User: My target is an SRPBCC family protein from Mycobacteriales, and my binder is a nanobody. Where do they meet?

Target: MASTTVDTVIAAPRETVYRLFADRESISPYLPVQLKLVKPGTTEREGVGAQHHVGVGPVGVTEEITALVPGERMEYKIVKGAPVKRHVGIVTFADADGGTRVTYTMESEPSLPVPAKVLEAGLKVLITQFINGAKKAVR

Starting nanobody: QLQLVESGGGLVQAGGSLRLSCTASGSTFLMGWFRQGPGKEREFVAVIITATGETYYVDSVKGRFTISRDNAKNTLYLQMNSLKSEDTAVYYCAAAPLFLNGELYWGKGTRVTVSS

Predicted complex (target, then binder):
Amino acid sequence: MASTTVDTVIAAPRETVYRLFADRESISPYLPVQLKLVKPGTTEREGVGAQHHVGVGPVGVTEEITALVPGERMEYKIVKGAPVKRHVGIVTFADADGGTRVTYTMESEPSLPVPAKVLEAGLKVLITQFINGAKKAVR
Amino acid sequence: QLQLVESGGGLVQAGGSLRLSCTASGSTFLMGWFRQGPGKEREFVAVIITATGETYYVDSVKGRFTISRDNAKNTLYLQMNSLKSEDTAVYYCAAAPLFLNGELYWGKGTRVTVSS
């Protein structure tokens, strides 16, 4: 089991930052990977149940949105494409001086004999890429 | 598909040194080395996170092995010093192209034999 949390402030209104993360395709131009909708949500296209491919070409993972609290929280899980027993992402959003406090946690239970320290370092890099993408998007 | 080509294995006397190389055909998120000794399971040796340059080693090789990467050549190195008979194994290069939780790709392996 590996878990990493990054806490940062992004200089934009909370609803703007929330949409960058929750409307998954919105952040794609600012990342080194593509996020492409492959299954719409149960009620809304970008709602709970929506699945996105995250990767380059055919290489990547499929994630599914599992919870949305508008302006406050989004959660997702990997459903396909990773050598893990379990992987979830949890992002929360709160008002803060200078913009929006974003708290992004990834939890992962790998299927391969990878040391937890290595996995946690890699998860931090992934989180940081999304955060940096969001910061680029709001400039 | 990411391809990995290892080289640099061979026979060396205990106390000696070898340098392994692994060239990747594309971009990587991390690259590392695993090894499998006779009658043993494949074990982690060392890894480098491509974006940050951070390195991690199994305790048994710390201070003796150094992992490094030439970004221009997309090539991973493992400098192995003060080699011991226990280091005898097939060494495999491994890489993940974009995300840590993506698929790991493996080379064919290069044999290292440390004689007493």

Reply: The modelled site is largely hydrophobic, spanning a target helix that carries V118, A121, G122 and L126, neighbouring strands, and loops around P83 and L112. Initially, binder F29, F44, V47, Y56 and F99 lie against the helix. Numbering is sequential along each chain, with no antibody scheme. All structures and binding changes here are computed predictions, not measurements.

User: After the substitution F99→S, how well does the nanobody bind?

Reply: Probably less well than before. Binder F99 rests against target L126, whereas the serine candidate has no reliable pose. A small polar side chain presumably cannot replace that hydrophobic contact.

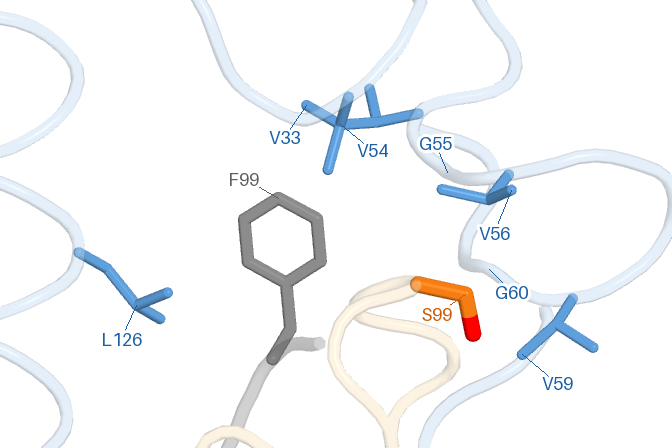
F99→S overlaid on the earlier pose near target V33, V54 and L126, with the old side chain gray, the new one orange and target residues blue. Dashes in these pictures mark polar contacts in a single prediction; the discussion ignores those that don't recur across predictions.

User: Does F99→Y leave binding unchanged?

Reply: No, predicted binding goes down. Tyrosine keeps the ring that meets target L126, yet the binder's placement becomes uncertain. Its hydroxyl may be unwelcome in these nonpolar surroundings.

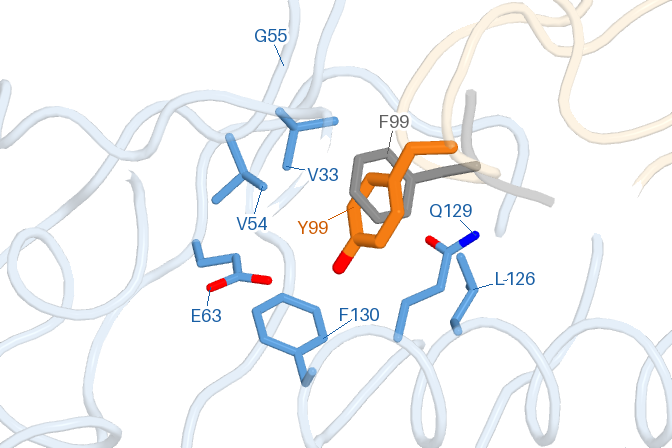
F99→Y beside target V33, E63 and L126.

User: Might F99→M be expected to bind more poorly?

Reply: Yes, poorer binding is expected. Methionine is hydrophobic too, but gives no dependable pose, suggesting that shape matters beside target L126. The starting design remains the template, the best design so far.

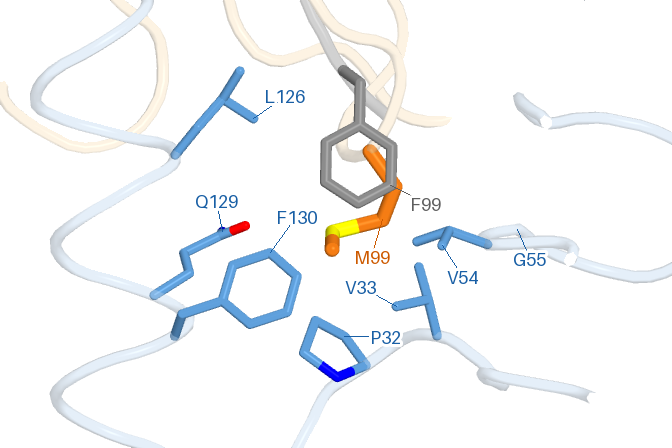
F99→M near target V33, L126 and F130.

User: My colleague thinks E103→I binds more poorly than the template. Is that true?

Reply: No, it is predicted to bind far more strongly, and it becomes the template. The glutamate only grazes target P83, and isoleucine has no consistent target contact. Elsewhere, binder I49 gains target A121 while binder F44 loses target V118. Removing a charge near a hydrophobic surface may help, but the contacts alone do not explain so large a gain.

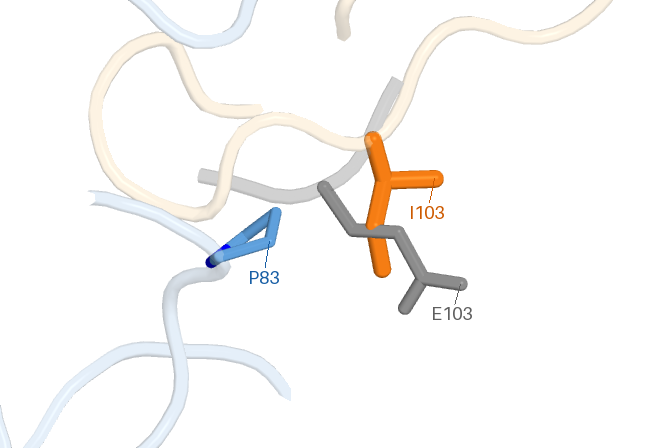
E103→I with target P83.

User: Weaker or stronger: the binder with G102→Y?

Reply: Much weaker, by prediction. Glycine brushes target P83, S111 and L112. Tyrosine lies against target A82, P83, V84 and H87 and hydrogen-bonds to H87 and S108, but the pose shifts. Binder F99 trades target L112 for V33 and V54, and binder F34 loses target P113. The rearrangement may cost more than the new contacts repay.

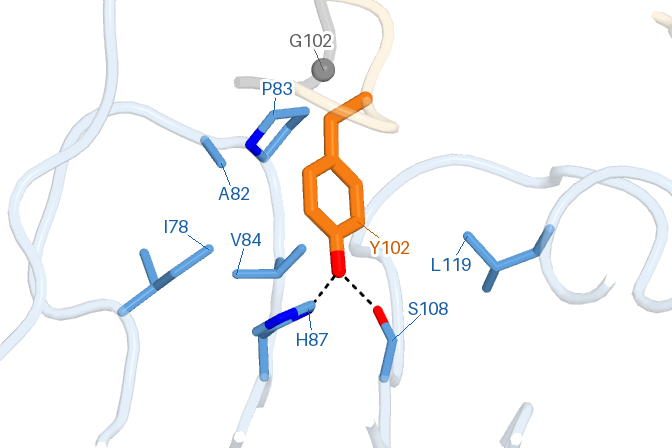
G102→Y among target P83, V84, H87 and S108.

User: Explain briefly how N101→S changes binding.

Reply: It sharply erodes predicted binding. Asparagine only skims target V59 to V61 and G81 to P83, yet serine leaves the pose unresolved. Perhaps asparagine supports the shape of the binder's own loop.

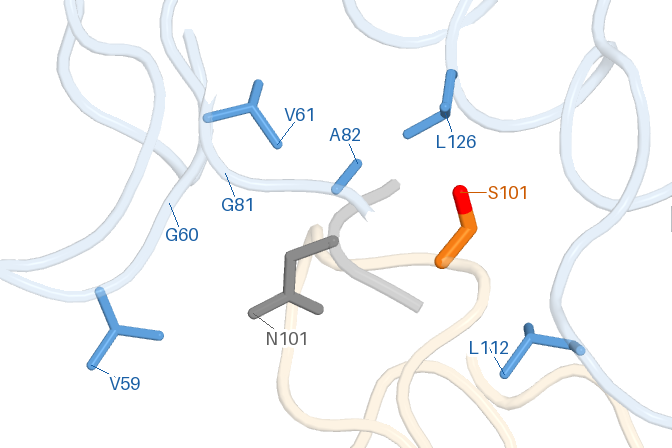
N101→S overlaid on the earlier pose near target V59, V61 and A82.

User: How well does the candidate with Y56→D bind?

Reply: Probably far less well. Binder Y56 covers K117, V118 and A121 on the target helix, and no convincing pose emerges with aspartate. Any attraction to the lysine seems unable to replace the ring's broad surface.

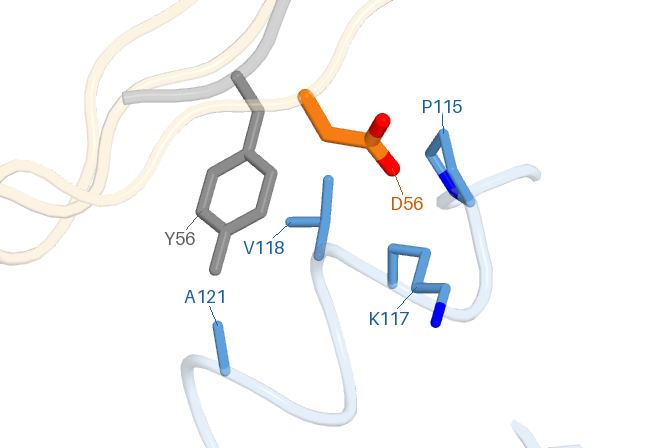
Y56→D beside target K117, V118 and A121.

User: Is binding unchanged by I49→V?

Reply: No, computed binding drops steeply. Binder I49 touches target A121, while the valine candidate cannot be placed reliably. One carbon shorter, it may fail to reach the helix.

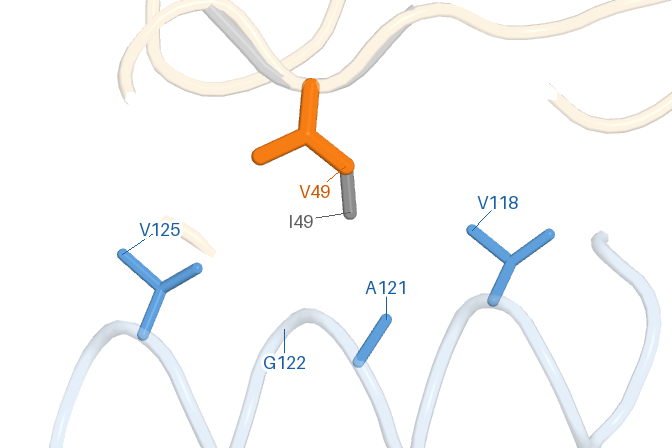
I49→V overlaid on the earlier pose near target V118, A121 and V125.

User: Should I expect poorer binding from E54→L?

Reply: Yes, much poorer binding is expected. Binder E54 has only a glancing contact with target A121, which does not explain why leucine leaves the pose uncertain. Replacing glutamate with a hydrophobic residue is evidently no general recipe.

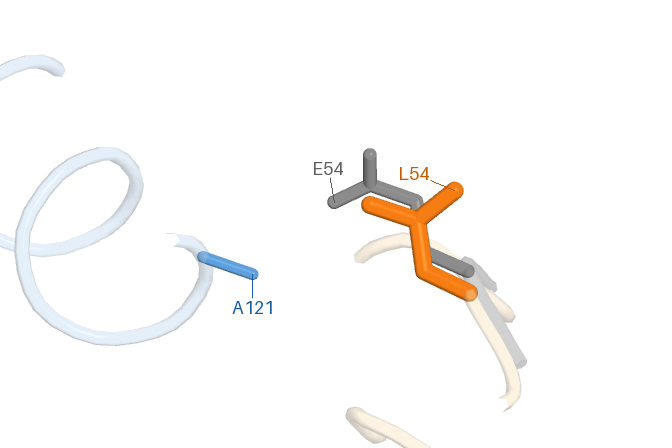
E54→L with target A121.

User: A colleague suspects L30→I weakens binding. What is your opinion?

Reply: The predictions agree, and the loss is large. Binder L30 lightly touches target L112 and V118, and isoleucine yields no trustworthy pose. Branching nearer the backbone might disturb the binder's local packing.

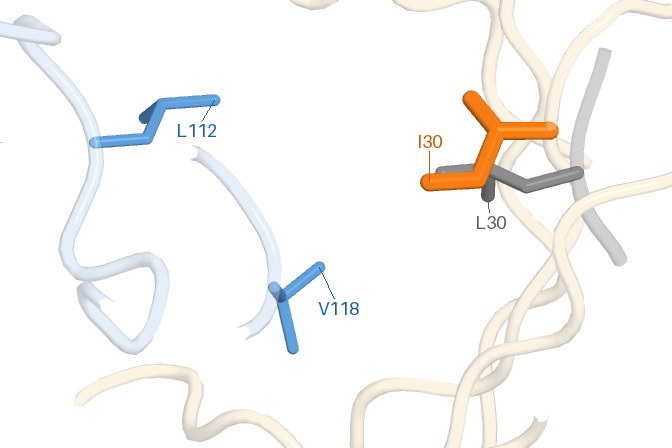
L30→I near target L112 and V118.

User: Is the L98→P candidate weaker or stronger?

Reply: Far weaker, as modelled. Binder L98 sits against target V59, but with proline the placement is doubtful. Proline shortens the side chain's reach and constrains the backbone, and either could unsettle this loop.

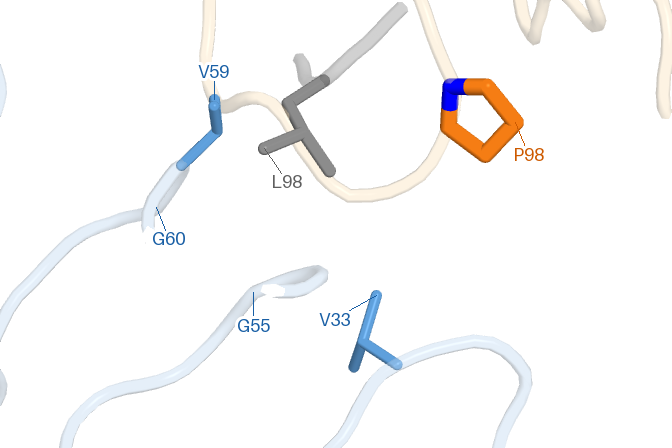
L98→P overlaid on the earlier pose near target G55, V59 and G60.

User: What does I49→F do?

Reply: It boosts predicted binding. Where isoleucine meets only target A121, phenylalanine spans V118, A121, G122 and V125, and binder L98 also gains target G60. The helix's small alanine and glycine plausibly leave room for a broad ring, which fits the loss with the shorter valine. The template now carries I49→F/E103→I.

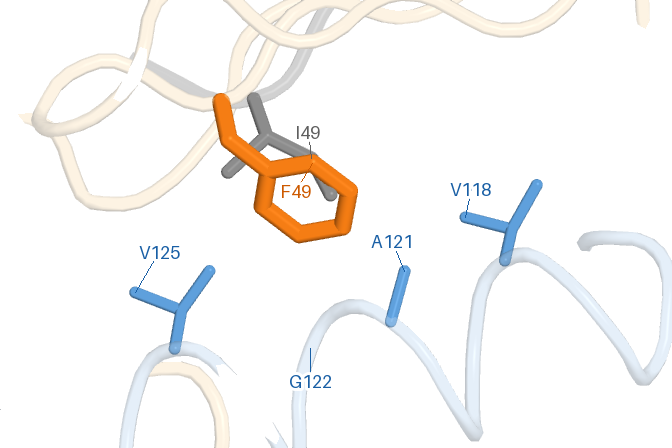
I49→F beside target V118, A121, G122 and V125.

User: After G102→Y on this template, how well does it bind?

Reply: Probably better than before, so the substitution is kept. Glycine's faint contacts give way to a ring against target P83, V84, H87 and P110, again with hydrogen bonds to H87 and S108. Binder F44 regains target V118 and binder L100 gains target V54, though some contacts go, including binder F49's with target V125. The two tyrosine candidates differ only at binder position 49, so F49 may steady a pose that accommodates the tyrosine.

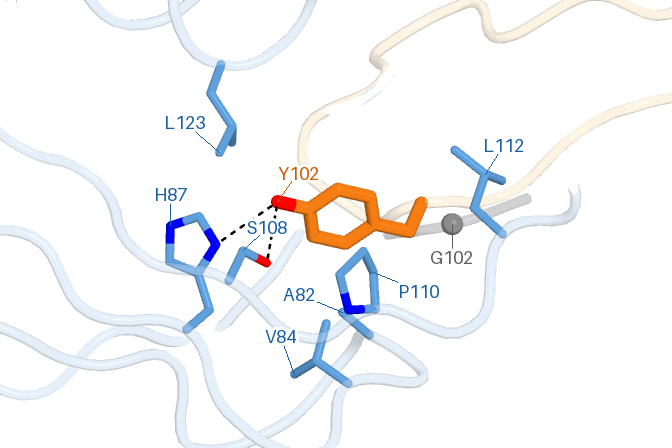
G102→Y among target V84, H87, S108 and P110.

User: Does binding stay the same with F99→L?

Reply: No, predicted binding falls heavily. Binder F99 now nestles among target L112, L119, G122 and L126, and leucine gives no settled pose. It probably fills that space less well than a flat ring.

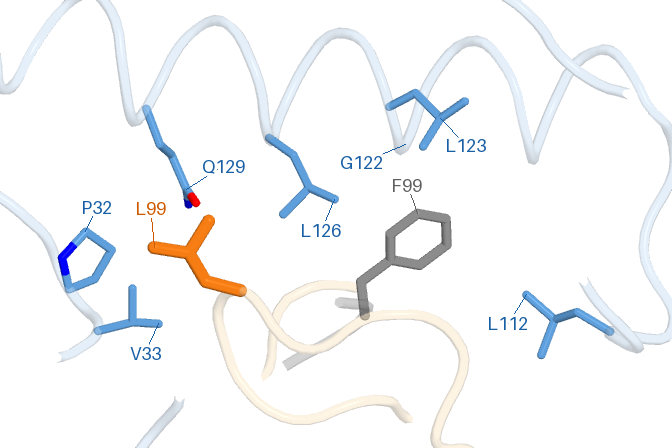
F99→L overlaid on the earlier pose near target L112, G122 and L126.

User: Might F99→M bind more poorly on the current template?

Reply: Yes, far poorer binding is expected. Of phenylalanine's target partners, methionine keeps only G122 and loses the leucines. Hydrophobicity alone again seems insufficient.

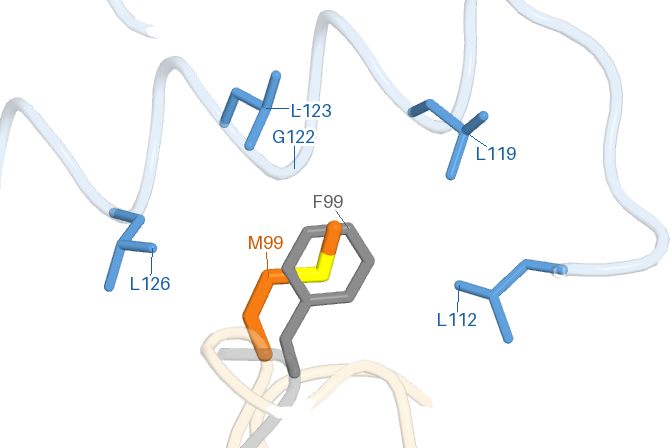
F99→M among target L112, L119, G122 and L126.

User: My colleague expects N101→L to weaken binding. Do you agree?

Reply: Yes, modelled binding is much weaker. Asparagine's light contacts around target G60 and A82 are replaced by leucine against target G122, L123 and L126. The pose moves, and binder F99 leaves target L119 and G122 for P32 and V33. Leucine may be competing for the phenylalanine's place.

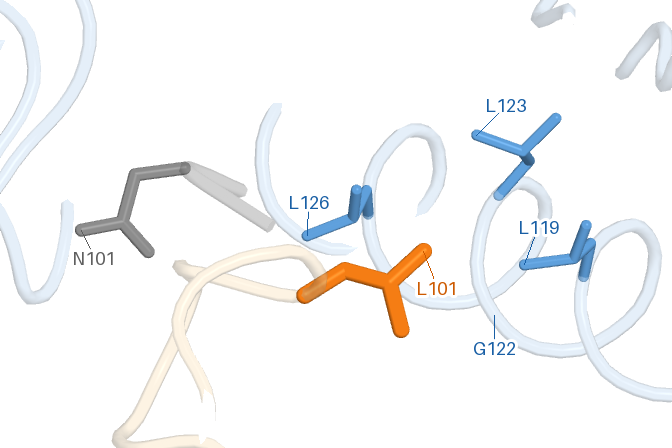
N101→L, with the old binder overlaid on the new pose, near target G122, L123 and L126.

User: Weaker or stronger with V47→I?

Reply: Predicted to be much weaker. Binder V47 contacts target V118, and isoleucine leaves no clear pose. Binder F44, F49 and Y56 also surround that residue, so an extra carbon may crowd them.

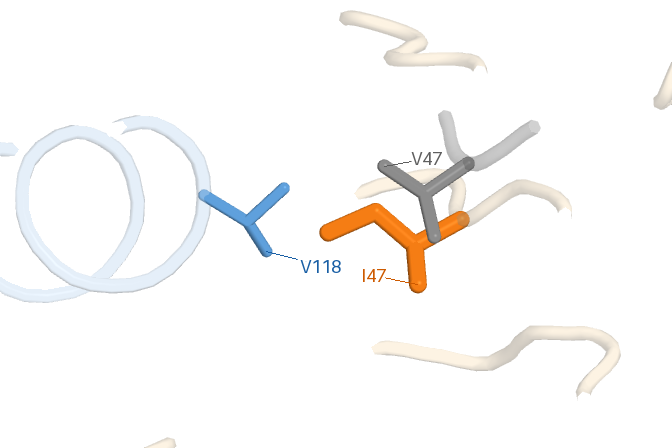
V47→I with target V118.

User: Which design comes out best overall?

Reply: The one with I49→F/G102→Y/E103→I. It has a confidently modelled interface and is predicted to bind far better than the starting nanobody.

Final sequence: QLQLVESGGGLVQAGGSLRLSCTASGSTFLMGWFRQGPGKEREFVAVIFTATGETYYVDSVKGRFTISRDNAKNTLYLQMNSLKSEDTAVYYCAAAPLFLNYILYWGKGTRVTVSS

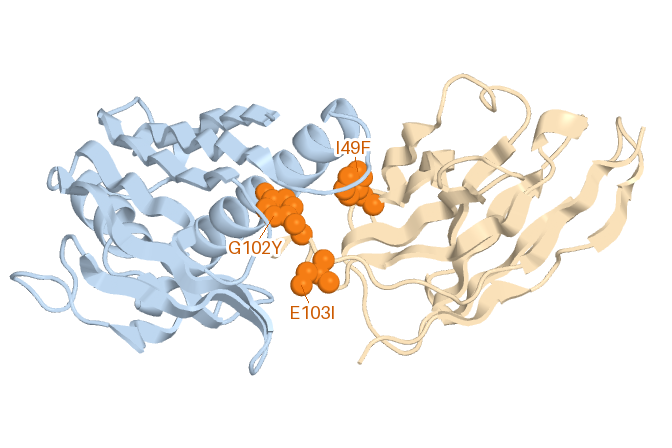
The whole final complex, with the target pale blue, the binder pale orange and side chains that differ from the start as orange spheres.

User: What does this target want from a binder?

Reply: The predictions favor aromatic side chains along the target helix: binder F49 and Y56 over target V118 and A121, and binder F99 between the helix and target L112. Binder F29, F34, F44, V47, L98, L100 and L104 extend the hydrophobic contact. Binder Y102 adds packing and hydrogen bonds to target H87 and S108, but helps only in the candidate with F49. At binder position 103, isoleucine is favored over glutamate despite having no lasting contact.

In the binder, the predictions argue against replacing F99, even with similar residues, shrinking position 49, enlarging V47, or introducing aspartate at 56 or proline at 98. They also favor keeping L30, E54 and N101, since a residue with little target contact is not necessarily free to change.